# Fitting a minibinder to a Roadblock/LC7 protein

A methionine sits midway along a helix of a Roadblock/LC7 domain-containing protein from Nitrososphaerota, in a greasy strip bordered by charged residues. This is the target site for an 80-residue minibinder.

Target sequence: MALKSTTRLKNHEYIVQKACLVKPGLEFLGIINERGKIIESIGTDCLSLSKGNREMFFMKIALRTSMQEDFDDYLGKVTYCLTMRGGKKFISVPAFNGNTIFVITQNDYDHEDLINNILQTLKYLGQFLGEKIPKGGELESEYV

Starting binder: DFADFFREYDIRDYSDALRHGDDLVDFIKDRFFPDHDFDDVREMLRSFSLSELAHFFYRFGVGDGDLAREFARGFRDFLR

Structures and outcomes here are computed, not measured, with each mutation's effect inferred from how a model rates the predicted interface.

That methionine is the target's M59, flanked by M56 and L63. At the start, binder residues F33, M44, F48 and F56 cover this strip, while D1, F32 and F60 meet R35 on a target loop. Each step mutates the working design, the best binder so far.

## 1. What does M44S+R59H do?

Prediction: The pair is strongly disfavored by the calculation.

Binder M44 lies against target G52 and M56, while binder R59 hydrogen-bonds to S66 and forms a salt bridge with E69. The mutant cannot be placed reliably on the target. Lost hydrophobic cover or lost charge could be responsible, and the starting design stays.

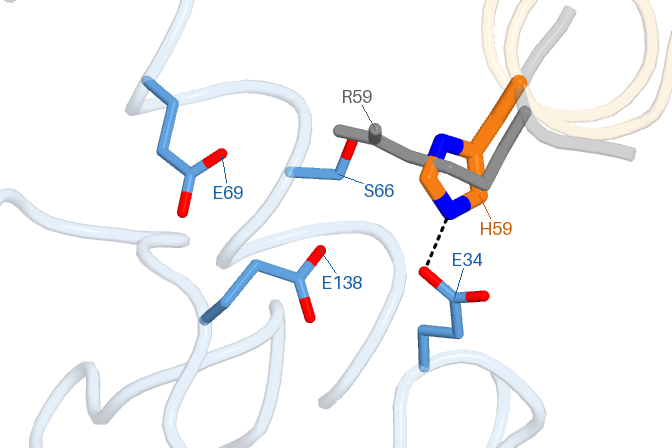
R59H, with the old side chain in gray, the new one in orange, and target E34, S66, E69 and E138 in blue. The close-ups each come from a single predicted structure, whose polar contacts are dashed; the description keeps to bonds found in a majority of the models.

## 2. How does F48Q fare?

Prediction: It ranks far lower.

From a binder loop, F48 touches target M56, M59, K60 and L63, the center of the site. Glutamine puts a polar amide in place of the ring, probably a poor match for this oily surface, and no dependable binding arrangement emerges.

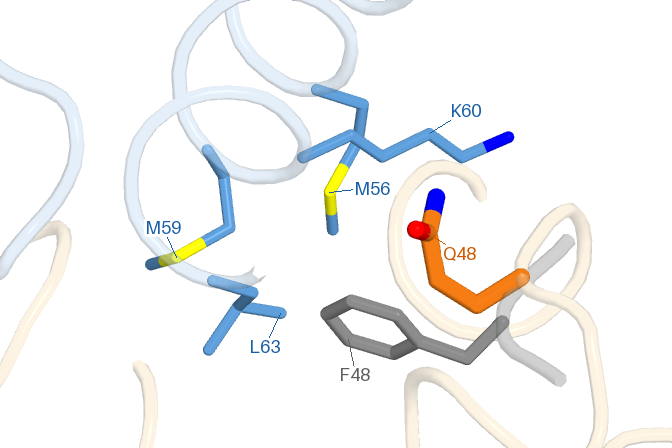
F48Q beside target M56, M59, K60 and L63.

## 3. What comes of V25I+F75H?

Prediction: This variant is expected to be a weaker binder.

Neither V25 in binder helix 2 nor F75 in helix 5 touches the target consistently, yet the mutant's placement becomes uncertain. The contacts don't explain this, though a disturbance of the binder's own fold is possible.

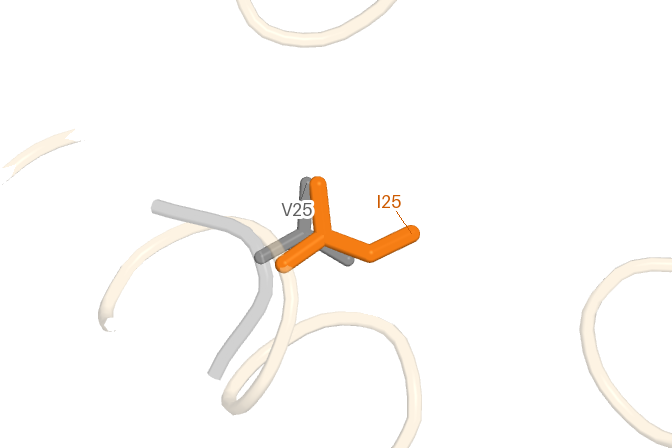
V25I, with no target residue near enough to draw.

## 4. What is the effect of M44F?

Prediction: The ranking hardly moves.

In binder helix 3, the methionine meets target G52 and M56, whereas the ring meets M56, M59 and K60. Binder F32 and H36 gain packing, but H36 loses its contact with K51 and its hydrogen bond to E55, and S47 loses its bond to K60. Gains and losses seem to cancel, and M44 is retained.

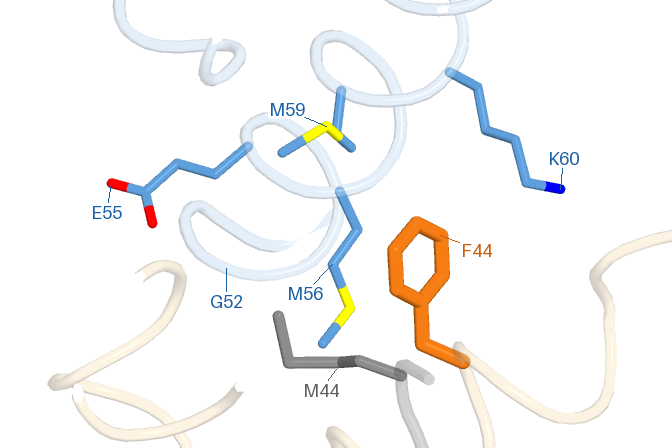
M44F among target G52, E55, M56, M59 and K60.

## 5. Where does F56I rank?

Prediction: It falls far below the working design.

F56, in binder helix 4, rests on target M59 and L63. With isoleucine, the model finds no convincing complex. Both side chains are hydrophobic, so the ring's reach or flat shape probably matters.

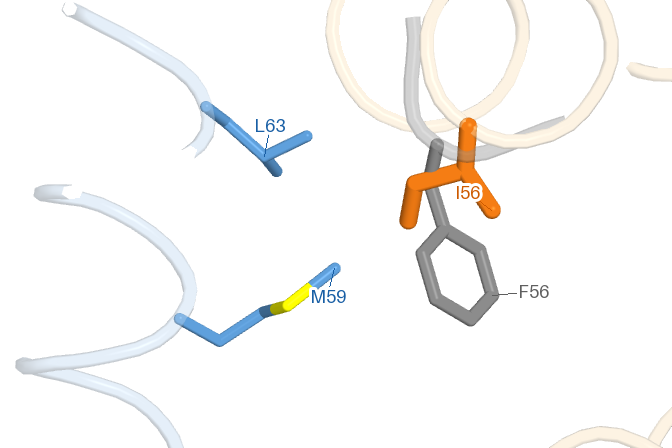
F56I next to target M59 and L63.

## 6. What happens with H36V+H55R?

Prediction: The mutant is predicted to bind more tightly, and it becomes the working design.

Binder H55 touches target S66 and M67. Arginine keeps these contacts, reaches L63, hydrogen-bonds to S66 and forms a salt bridge with D70. Its long stem and charged tip suit a spot where the greasy strip turns acidic.

In the binder loop, V36 gives up histidine's contacts with target K51 and E55 and settles against G52. Elsewhere, binder F33 loses M56 and F48 loses L63. The arginine looks the likelier source of the gain, but this step doesn't separate the mutations.

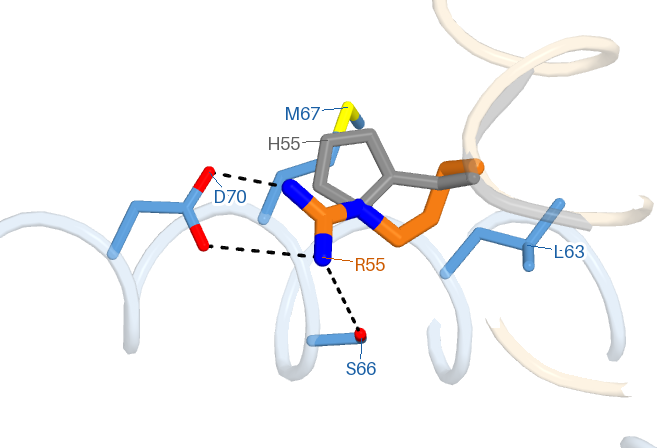
H55R with target L63, S66, M67 and D70.

## 7. How does R55K compare?

Prediction: Lysine is inferior by the score.

It keeps the salt bridge to target D70 and still touches S66 and M67, but the L63 contact and the S66 hydrogen bond disappear. A new contact between binder F32 and target M59 apparently cannot compensate. Positive charge seems to be only part of what arginine offers, and R55 stays.

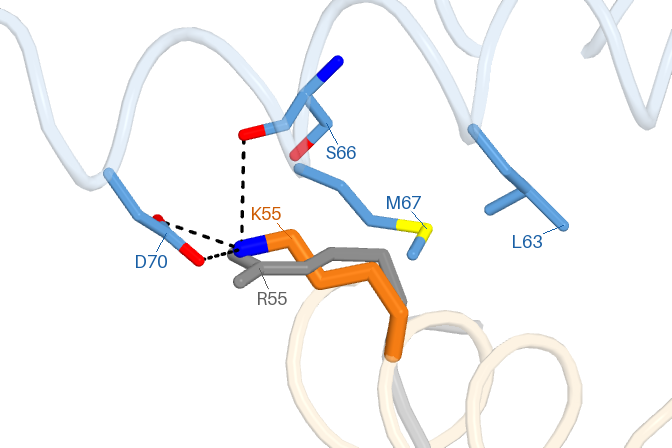
R55K alongside target L63, S66, M67 and D70.

## 8. What follows from F48V+R55E?

Prediction: Binding is expected to be much weaker.

Valine has far less surface than F48 to lay over target M56, M59 and K60. Glutamate puts a negative charge where binder R55 pairs with acidic D70. Either could account for the result, but the modelled complex is too uncertain to show new contacts.

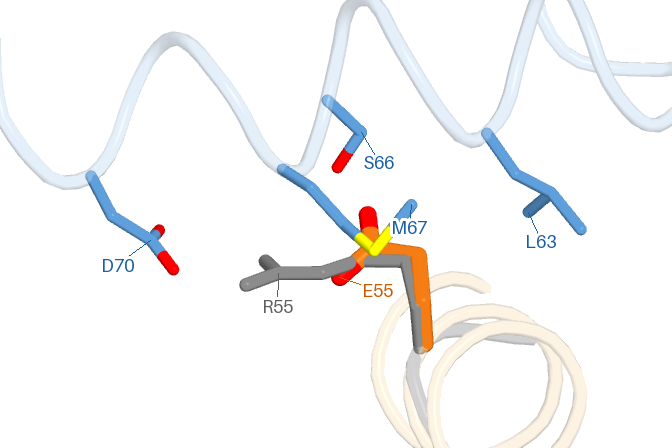
R55E laid onto the earlier design's pose, with target L63, S66, M67 and D70.

## 9. How is F33S+F60Y judged?

Prediction: The calculation heavily disfavors it.

Binder F33 covers target E55 and M59, and binder F60 leans on E34 and R35. Serine removes a ring from the hydrophobic strip, while tyrosine adds a hydroxyl near the target loop. The first is the more drastic change, but their effects are entangled and no reliable placement results.

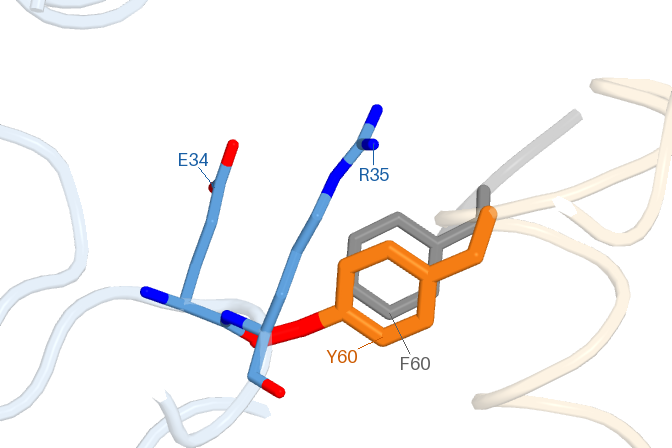
F60Y near target E34 and R35.

## 10. What does D1E+F48I do?

Prediction: This combination ranks lower.

At the binder's first position, glutamate preserves the salt bridge with target R35. I48, however, holds only M56, losing the ring's contacts with M59 and K60. Binder S47 also loses its backbone hydrogen bond to K60, although R31 gains one to R35. Thinner packing at position 48 is the likely cause, in line with F48Q.

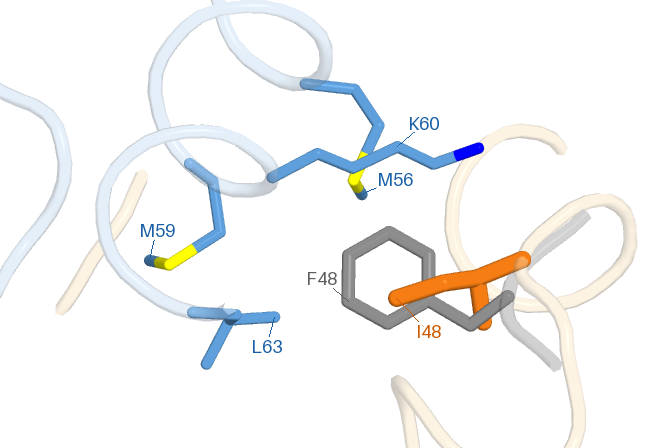
F48I facing target M56, M59, K60 and L63.

## 11. What is the verdict on F32A?

Prediction: It is predicted to bind far more weakly.

In the working design, F32 of binder helix 2 lies against target R35 and makes a backbone hydrogen bond with K37. Alanine can still form backbone bonds, yet the mutant has no well-defined position on the target. That points to the ring, whose broad face suits an arginine neighbor.

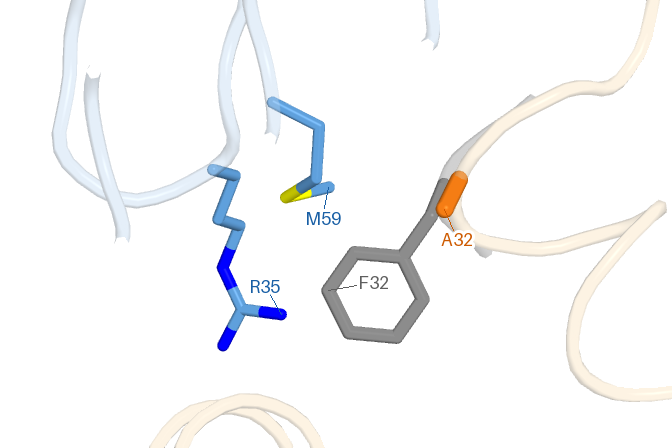
F32A with target R35 and M59.

## 12. How does V36A fare?

Prediction: It is neither favored nor disfavored.

Binder V36 sits against target G52, while alanine only grazes G52 and E55. Binder D35 picks up packing and a backbone hydrogen bond with E55, and F32 reaches M59. These may offset a small loss, or valine may contribute little. V36 stays.

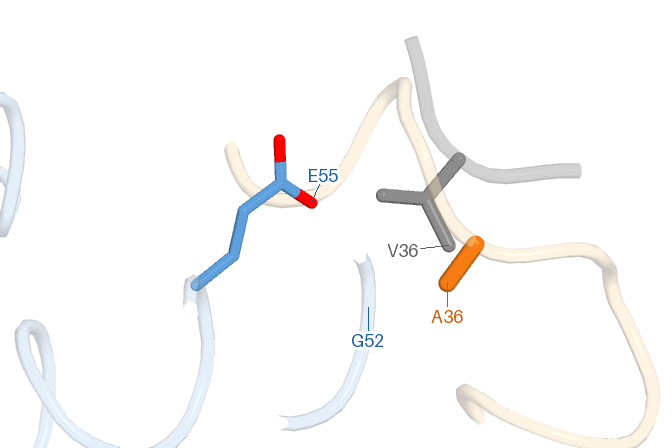
V36A beside target G52 and E55.

## 13. What comes of R31K?

Prediction: The two designs rank about level.

At this position in binder helix 2, arginine and lysine alike only brush target R35. The swap preserves the charge and has little contact to disturb, which probably explains the tie. The working design keeps R31.

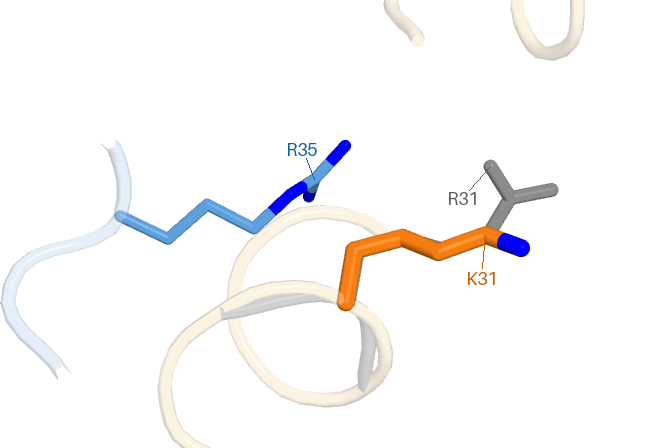
R31K near target R35.

## 14. Where does F32R rank?

Prediction: It is far inferior by the score.

Arginine replaces the binder ring beside target R35 and K37 with a positive charge that both could repel, and no trustworthy complex is found. Since alanine also fares badly here, losing the ring may be explanation enough.

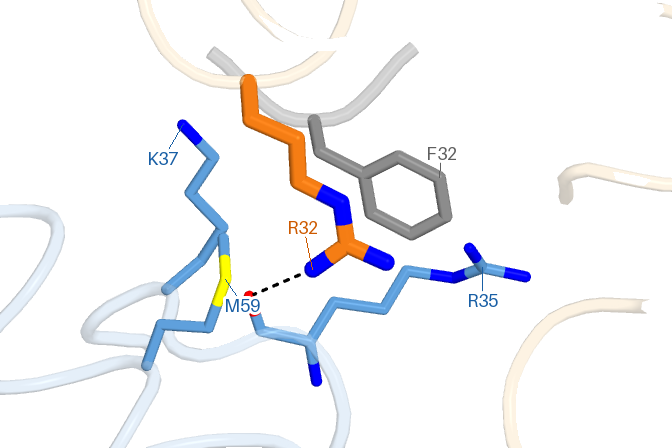
F32R among target R35, K37 and M59.

## 15. What is the effect of D35G+R59K?

Prediction: Expected binding is essentially unchanged.

Glycine removes the binder's negative charge near target E55, but also loses a backbone hydrogen bond to K51. Binder R59 pairs with target E34 in the working design, and lysine keeps that salt bridge while packing against E34 and S66. Either positive residue seems to serve. Neither mutation is carried forward.

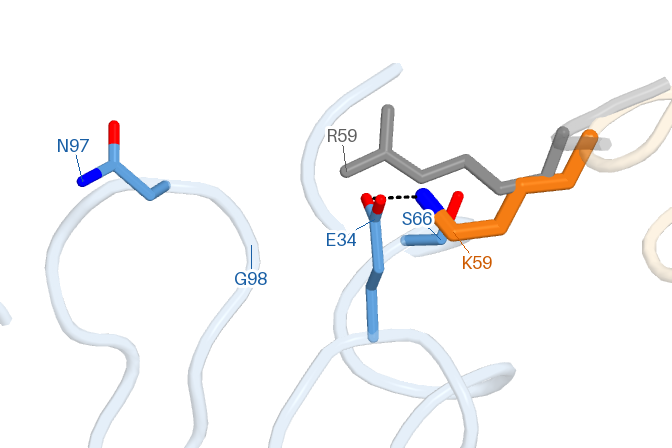
R59K with target E34, S66, N97 and G98.

## 16. What happens with P34S+R55H?

Prediction: The pair ranks much lower.

Histidine lacks the reach and steady charge that binder R55 brings to target D70. Binder P34 scarcely meets target K37, but proline may stiffen the loop carrying F33. The mutant's placement is unreliable, whereas the starting design has a defined interface with H55, so histidine alone may not explain the drop.

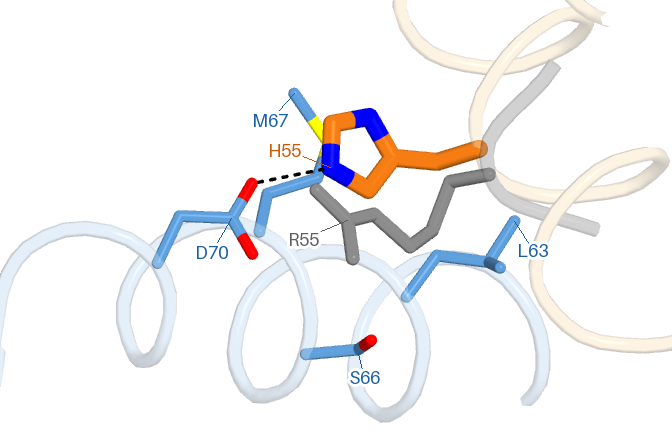
R55H beside target L63, S66, M67 and D70.

## 17. How does V36F compare?

Prediction: It is strongly favored by the calculation and becomes the working design.

Where valine reaches only target G52, phenylalanine spreads over K51, G52 and E55. Glycine has no side chain, so it plausibly leaves a shelf for a ring between the stems of its charged neighbors. Histidine reaches this area too, but is smaller and more polar.

Other binder contacts appear as well: F33 regains M56, M44 meets E55, and R31 makes a backbone hydrogen bond to R35.

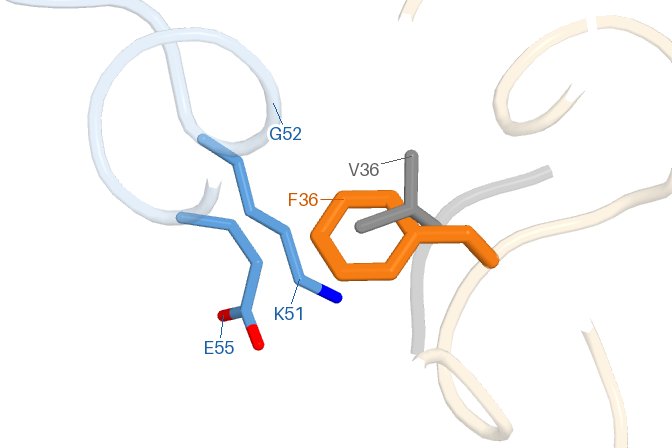
V36F against target K51, G52 and E55.

## 18. What does F56M do?

Prediction: The mutant is expected to bind more weakly, so F56 stays.

The binder's new methionine still touches target M59 and L63. Elsewhere, binder D1 and R31 lose their bonds to R35 and F33 leaves target M56, although F32 gains M59. Together with F56I, this suggests that a rigid ring seats the binder better than a flexible or branched chain.

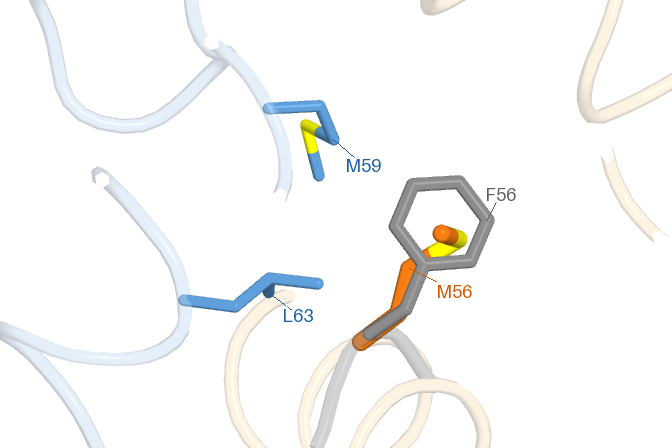
F56M next to target M59 and L63.

## What this target wants

The best design overall is the one from step 17. It differs from the start by H36F+H55R, ranks far higher and has a confidently predicted interface.

Final binder: DFADFFREYDIRDYSDALRHGDDLVDFIKDRFFPDFDFDDVREMLRSFSLSELARFFYRFGVGDGDLAREFARGFRDFLR

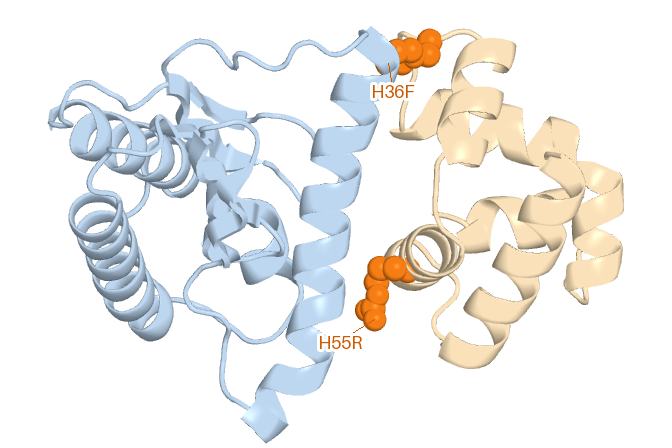
The final complex, with the target in pale blue, the binder in pale orange and the side chains that differ from the start as orange spheres.

The predictions favor aromatic cover for the target's M56, M59 and L63. Phenylalanine is preferred at binder positions 48 and 56, and probably at 33, which is changed only as part of a pair. Position 44 accepts methionine or phenylalanine. Phenylalanine is also favored at 32, against target R35, and at 36, over target G52.

Around this core, the calculation favors complementary charge. Binder position 55 does best with arginine, which combines packing, a hydrogen bond to S66 and a salt bridge to D70. Position 59 appears to take arginine or lysine opposite target E34. In the final model, the binder's acidic D1 and E52 pair with R35 and K60, respectively.

The predictions argue against trading the rings at 32, 48 and 56 for small, polar or even other hydrophobic side chains, and against shortening R55 or reversing its charge. Residues away from the interface also deserve care, since changing them can weaken predicted binding too.